Designing a minibinder for a Skp family chaperone

A largely helical protein surface that mixes greasy methionines and leucines with charged and amide side chains poses a chemical problem: a binder has to cover the nonpolar patches without cutting polar groups off from water and leaving them unpaired. Our example is the Skp family chaperone for outer membrane proteins from Negativicoccus succinicivorans. All structures and binding outcomes here are computed predictions, and none has been measured.

The target sequence is: MFKTSMMTAVLAAGTVLSACAAGTGVLNVDMALQASPKYQPMVQQMQKVEQQYAPQLKAMEADLNQMKTQQEQQQAMQGKYKALIQSYMQDREKATAALQKDLNKATQEVLRDQKLDIILAQPVQIAAKAKDEKVVDVTPEVAAKLKK

The starting binder, 70 residues long, is: QEFSLKTLARMMELSKDNEELKEFFARRFLEQYAKERGAEERSLFFFFMSRREVFELAARFIERFEEEEQ

Here is the predicted structure of the unmutated complex.
Amino acid sequence: MFKTSMMTAVLAAGTVLSACAAGTGVLNVDMALQASPKYQPMVQQMQKVEQQYAPQLKAMEADLNQMKTQQEQQQAMQGKYKALIQSYMQDREKATAALQKDLNKATQEVLRDQKLDIILAQPVQIAAKAKDEKVVDVTPEVAAKLKK
Amino acid sequence: QEFSLKTLARMMELSKDNEELKEFFARRFLEQYAKERGAEERSLFFFFMSRREVFELAARFIERFEEEEQ
Repeated sequence: MFKTSMMTAVLAAGTVLSACAAGTGVLNVDMALQASPKYQPMVQQMQKVEQQYAPQLKAMEADLNQMKTQQEQQQAMQGKYKALIQSYMQDREKATAALQKDLNKATQEVLRDQKLDIILAQPVQIAAKAKDEKVVDVTPEVAAKLKK
Repeated sequence: QEFSLKTLARMMELSKDNEELKEFFARRFLEQYAKERGAEERSLFFFFMSRREVFELAARFIERFEEEEQ
């Protein structure tokens, strides 16, 4: 009896796995975002938020540094400074919300267009990869989609 | 004037039971860490990271910072 079918299935499965192995995208987020016409207005709004909160955050830092116990520091952060920290983080998030939405959309479209399994959005050192693994820099494609 | 990296790492640890506070100090740590290494433009990059990614990256950089202090 011949067992050719099992050996053939293994080779075909190996070939299919290699053919189905999509690449990994890598994205320089800072460079891609700069292509958007929304980038400079966002930078300006972020600077305004930092200037608005700087005196209060600096006063908070000084107060926290003068406290004698970790319990006092925790109580202050969760008590009298909670609203300040929440307001600051919300204003920062609001300032970036539109561009965050655009980036997510552009990244998902590139993932589909390039038939990638994953896009890594920060510097990643790749020490080793599978022989047929493909690494694609998708920064230009994401930047093109952010350029409206 | 600014919180030191040592102070920011401590504030992050003190906030471990409040994810919003922990996130605040973790992002401040990353921004200051990048600034001290001449990479200020990367501060906006940290804001586009998820909370989980921020926690993981800050923990790694705190470990590296503490090794450098020895």

Each design makes one or more swaps in the parent, meaning the best binder so far, and is compared with it.

Design 1 combines F3Y, M11T, E31D and R42M. In the parent, loop residue F3 meets target E61 and L64, M11 in helix 1 rests on target L64 and M77, E31 in helix 2 forms a salt bridge with target R92, and R42 in helix 3 grazes target D30. In terms of predicted binding, these swaps make the binder far inferior to the parent. The binder moves, Y3 keeps only glancing contact, T11 leaves target L64, and M42 finds target P123 and Q125. The salt bridge disappears, perhaps because aspartate is shorter, but no single swap can be blamed.

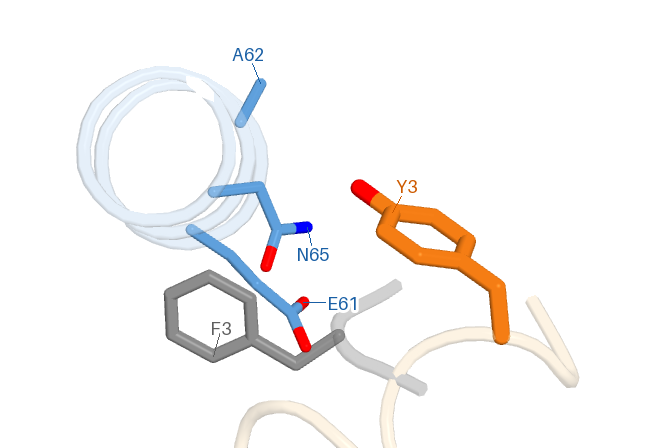
F3Y near target E61, A62 and N65, with the old binder laid onto the new pose, the old side chain gray, the new one orange and target residues blue. The close-ups each come from a single predicted structure, whose polar contacts are dashed; the text follows the consensus of the predictions, so the two can differ.

Design 2 makes M49Y in the loop after helix 3, where the methionine has no lasting target contact. If M49Y is introduced, binding is predicted to improve, and this design becomes the parent. Y49 lies against target D30 and hydrogen bonds to it, while the binder resettles and its T7 bonds to target E61. A hydroxyl held out on a rigid ring probably suits the carboxylate of target D30.

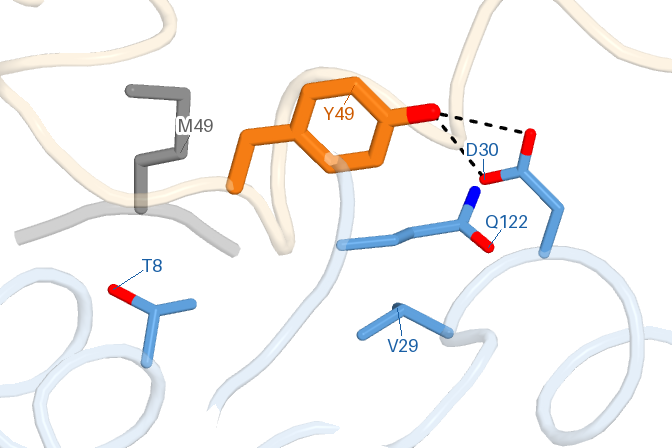
M49Y with target V29, D30 and Q122.

Design 3 makes R10L in helix 1, where the arginine lies along target Q70 and hydrogen bonds to target Q73. Per the model, R10L boosts affinity, so it is carried forward. L10 keeps the Q70 contact without the hydrogen bond, and binder S4 gains hydrogen bonds to target E61. Leucine favors helices and may cover the same surface with less flexibility to give up.

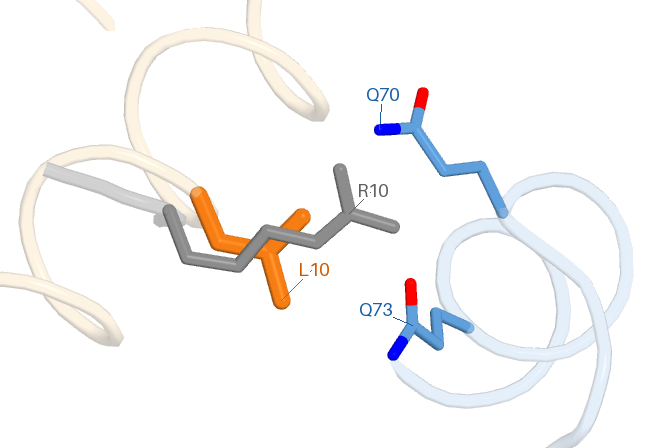
R10L with target Q70 and Q73.

Design 4 makes E2I in the opening loop, where the glutamate brushes target K58 and E61. The resulting binder is computed to be about as tight as the parent, which stays. I2 settles against target E50, A54 and L57, so added contact does not necessarily bring a gain.

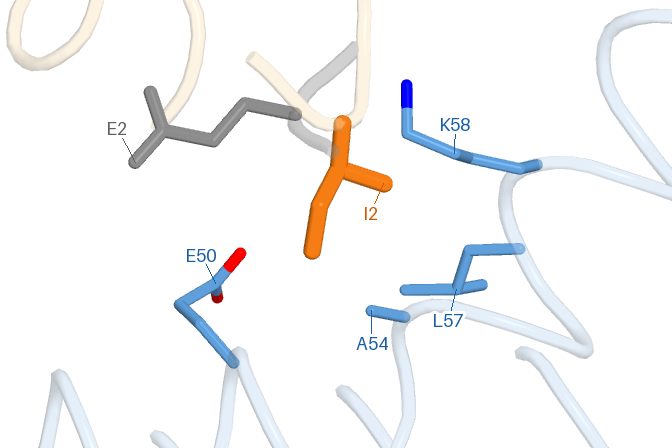
E2I with target E50, A54, L57 and K58.

Design 5 combines L14F, E41Q, F47V and E53I. L14 in helix 1 touches target Q70, Q73 and M77. In helix 3, E41 has a backbone hydrogen bond with target Y39, and F47 meets target M46 and Q100. E53 in helix 4 touches target P123. For modelled binding, this set is inferior to the parent and is dropped. F14 trades target M77 for Q74, V47 touches target T96 in place of its former partners, and Q41 and I53 keep the old contacts. Leaving the two methionines may be the cost, though the swaps cannot be separated.

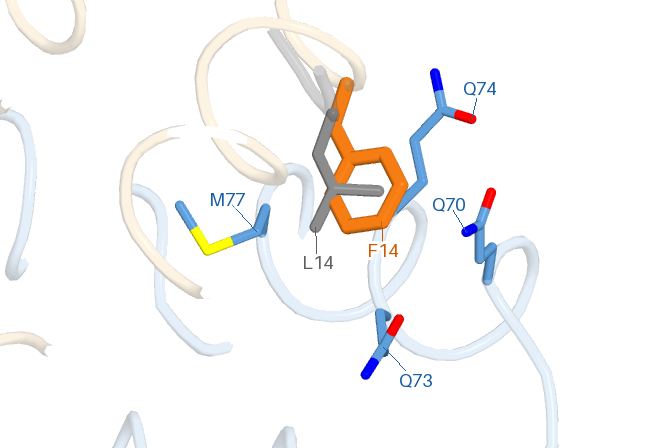
L14F with target Q70, Q73, Q74 and M77.

Design 6 makes F24Y in helix 2, where the ring sits against target Y88, M89 and R92. With this swap, binding is expected to weaken greatly, and the parent stays. Y24 contacts target I85, Y88 and M89, the binder shifts, and its R28 loses a salt bridge to target E50. This largely nonpolar patch apparently cannot take an added hydroxyl without rearranging the interface.

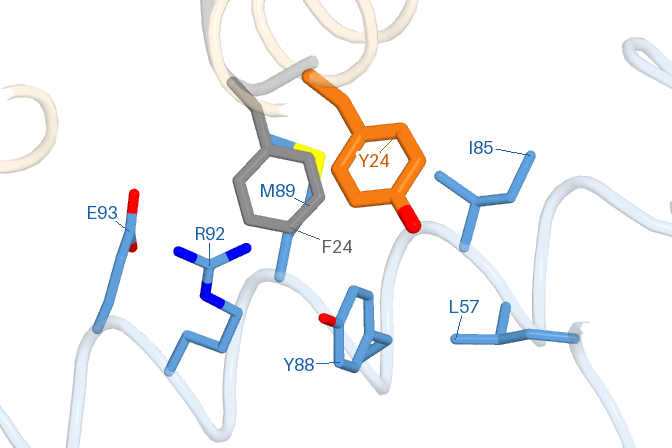
F24Y with target I85, Y88, M89 and R92.

Design 7 makes Y49H, replacing the loop tyrosine that hydrogen bonds to target D30. Per the model, Y49H lowers affinity, so tyrosine remains. H49 loses that partner and only skims target Q122 and P123. Histidine can donate a hydrogen bond too, but it probably lacks the reach here.

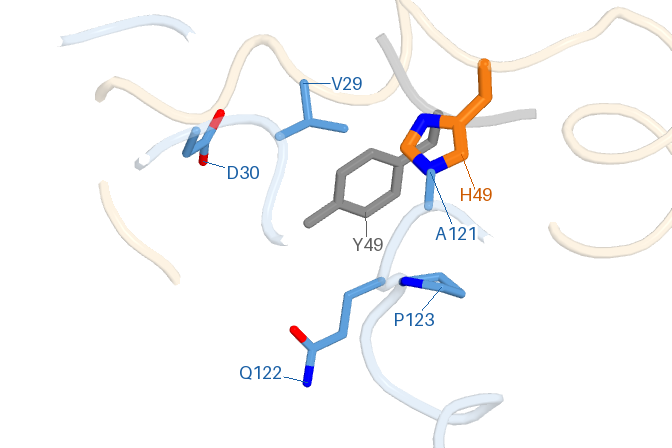
Y49H with target D30, Q122 and P123.

Design 8 makes R42H in helix 3, where the arginine now grazes target Y39. The result is predicted to bind about as tightly as the parent and is not kept. H42 has no persistent target contact, which suggests that the arginine's light touch contributes little.

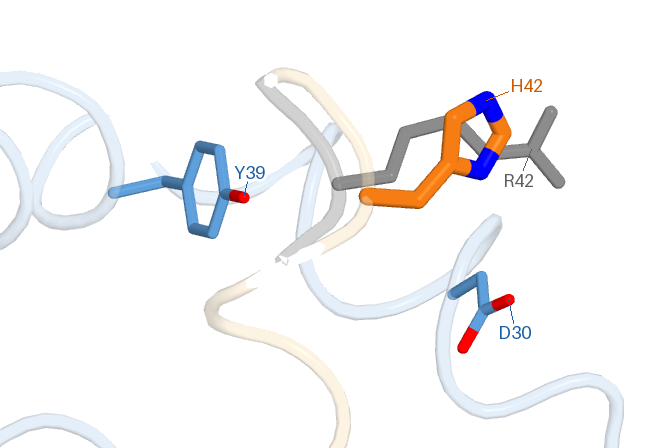
R42H with target D30 and Y39.

Design 9 combines F24Y, E31R, F45L and Y49F. F24 rests on target Y88, M89 and R92, E31 pairs with target R92, F45 in helix 3 covers target D30, L33, Q34 and Y39, and Y49 bonds to target D30. In predicted binding, the combination is far inferior to the parent and is discarded. In a new placement, Y24 hydrogen bonds to target E61, R31 pairs with target E50, and L45 and F49 lie by target P123. These new pairings presumably fail to replace the old ones. F24Y is very costly by itself, so the share of the other swaps is unknown.

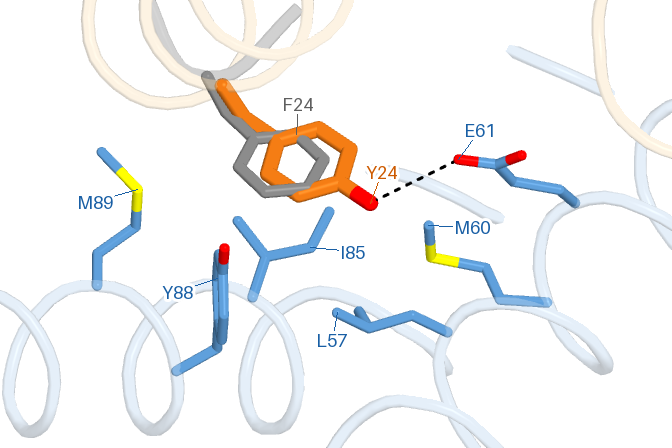
F24Y with target L57, M60, E61, I85, Y88 and M89, the old binder laid onto the new pose.

Design 10 makes E20D in helix 2, where the glutamate leans on target M89 near the like charge of target E93. If E20D is introduced, modelled binding weakens sharply, and the parent stands. D20 has no stable target contact, and binder S4 loses its hydrogen bonds to target E61. Glutamate's extra methylene may be needed to reach the methionine, although the local contacts hardly explain so large an effect.

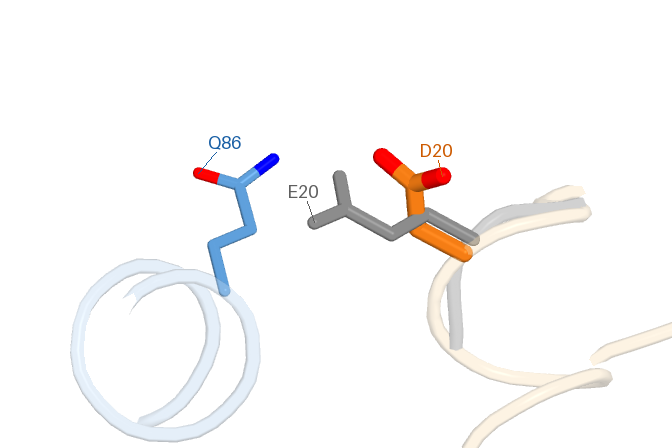
E20D with target Q86, the old binder laid onto the new pose.

Design 11 makes R42E, again replacing the arginine that grazes target Y39. According to the model, R42E lowers affinity, so it is dropped. E42 makes no lasting contact, and binder F47 leaves target M46. Since histidine is tolerated without contact, the likelier trouble is the negative charge, perhaps repelled by target D30.

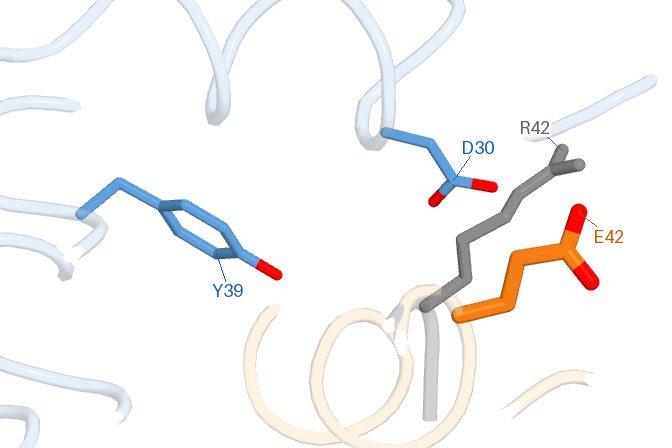
R42E with target D30 and Y39.

Design 12 makes F3M in the opening loop, where the ring lies across target L57, M60 and E61. The resulting binder is predicted to be much looser than the parent, which is retained. M3 keeps only target E61, the binder is displaced, and its S4 and T7 lose hydrogen bonding to that glutamate. The broad, stiff ring probably braces this segment in a way that flexible methionine cannot.

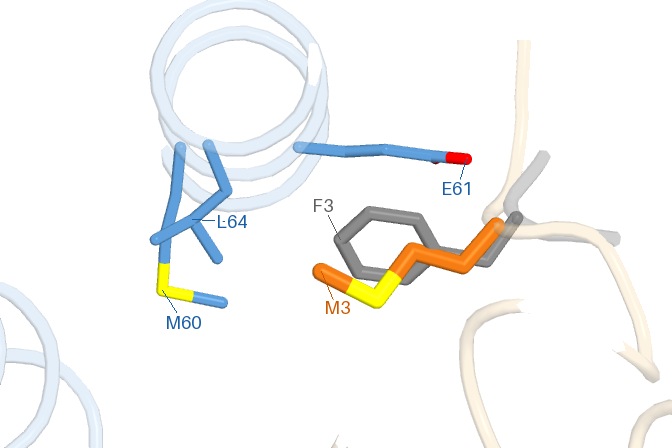
F3M with target M60, E61 and L64, the old binder laid onto the new pose.

Design 13 combines E2I with E41K, F45A and F47P in helix 3. E2 brushes target K58 and E61, E41 bonds to target Y39, F45 covers target D30, L33, Q34 and Y39, and F47 meets target M46 and Q100. In terms of predicted binding, these swaps make the binder superior to the parent, and all four are carried forward. I2 lies on target E50, A54 and L57, K41 on target Q34 and A45 on target D30, while P47 makes only faint contact. Binder F25 also gains target M77, and binder R42 reaches target D30. Removing two acids and two bulky rings may let the binder seat better, but the contacts do not settle this. E2I alone makes no clear difference, so the gain appears to need at least one helix 3 swap.

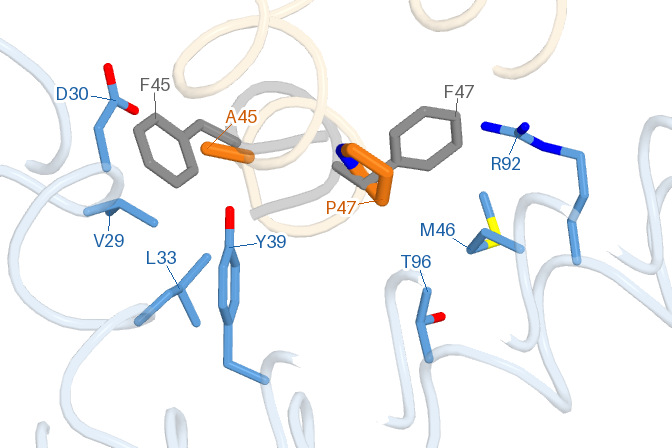
F45A and F47P with target D30, L33, Y39, M46, R92 and T96.

Design 14 combines F3Y, F24L, F48P and E53Q. F3 touches target L57, M60 and E61, and F24 touches target Y88, M89 and R92. F48 in helix 3 nestles among target L33, M42, T96, L99, Q100 and L103, and E53 bonds to the backbone of target A121. With these swaps, binding is expected to weaken greatly, so none is kept. The binder repositions: Y3 retains only target L57, L24 loses target R92, P48 touches only target A121, and Q53 disengages. Pulling the F48 ring out of its hydrophobic pocket is a plausible cause, but that swap is not isolated.

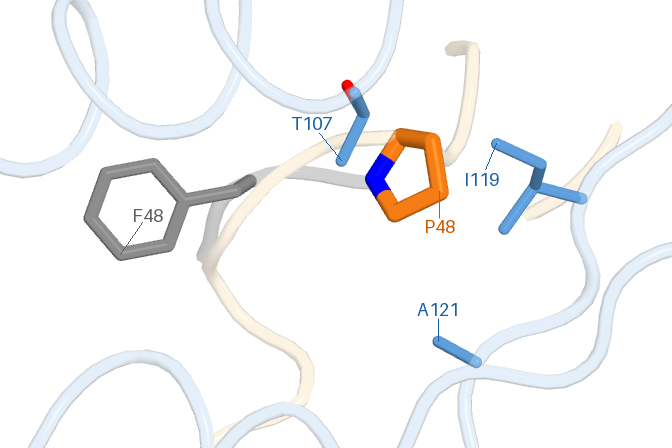
F48P with target T107, I119 and A121, the old binder laid onto the new pose.

Design 15 makes L21F in helix 2, where the leucine lightly touches target M77, I85 and M89. Per the model, L21F leaves affinity about the same, and the parent stays. F21 spreads over target K82, I85, Q86 and M89, while binder L14 loses a backbone hydrogen bond with target Q74. The gain and loss may cancel.

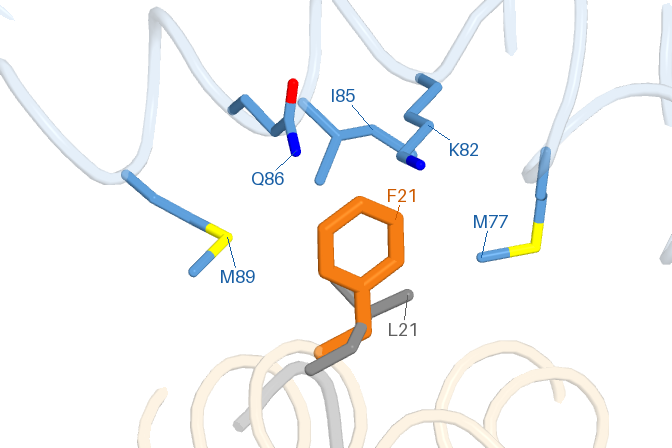
L21F with target M77, K82, I85, Q86 and M89.

Design 16 makes E53A in helix 4, where the glutamate rests on target A121 and Q122 and bonds to the former's backbone. The resulting binder is computed to be about as tight as the parent and does not replace it. A53 keeps only target Q122. The lost hydrogen bond is probably worth little more than one to water.

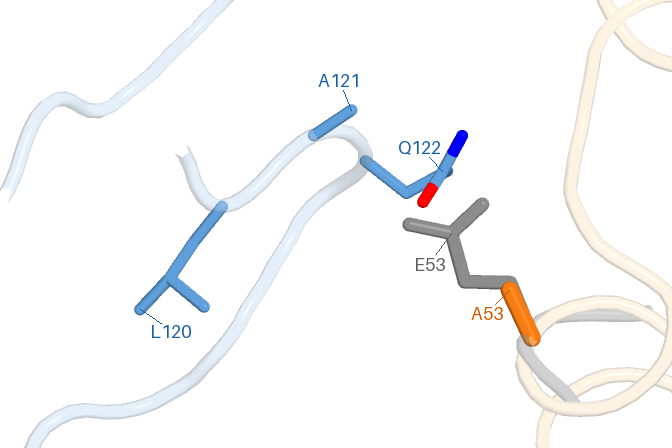
E53A with target L120, A121 and Q122.

The best binder overall is design 13, which carries E2I, R10L, E41K, F45A, F47P and M49Y. It is predicted to bind far better than the start, and its interface is modelled with confidence.

Its sequence is: QIFSLKTLALMMELSKDNEELKEFFARRFLEQYAKERGAEKRSLAFPFYSRREVFELAARFIERFEEEEQ

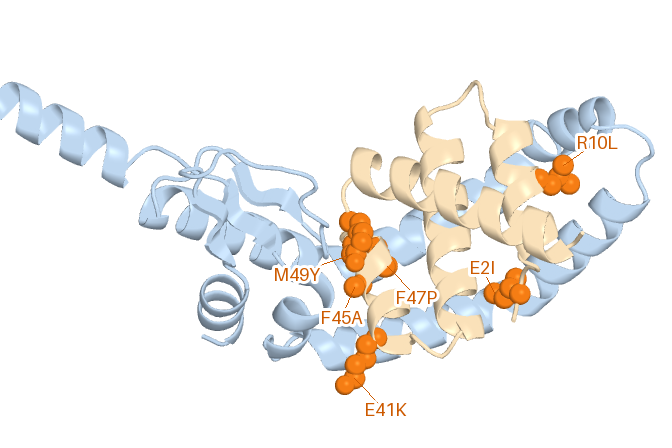
The whole final complex, with the target pale blue, the binder pale orange and side chains that differ from the start as orange spheres.

For this target, the predictions favor phenylalanine at binder position 3, against target L57 and M60, and at position 24, against target Y88 and M89. Binder F48 fills the pocket around target L33, M42 and L99, though its importance is inferred from contacts and a combined change. Along helix 1, leucine is preferred to arginine at position 10, while binder M11 and L14 cover target M77.

Among polar groups, the predictions favor tyrosine at binder position 49 to reach target D30 and glutamate at position 20 beside target M89. The best design also keeps S4 and T7 bonded to target E61, and E31 paired with target R92. Binder positions 2, 21 and 53 tolerate the single swaps tried, and the rings at 45 and 47 can go in at least one combination. The changes to avoid in the binder are a hydroxyl on the ring at 24, methionine at 3, a shorter side chain at 20 or 49, and a negative charge at 42.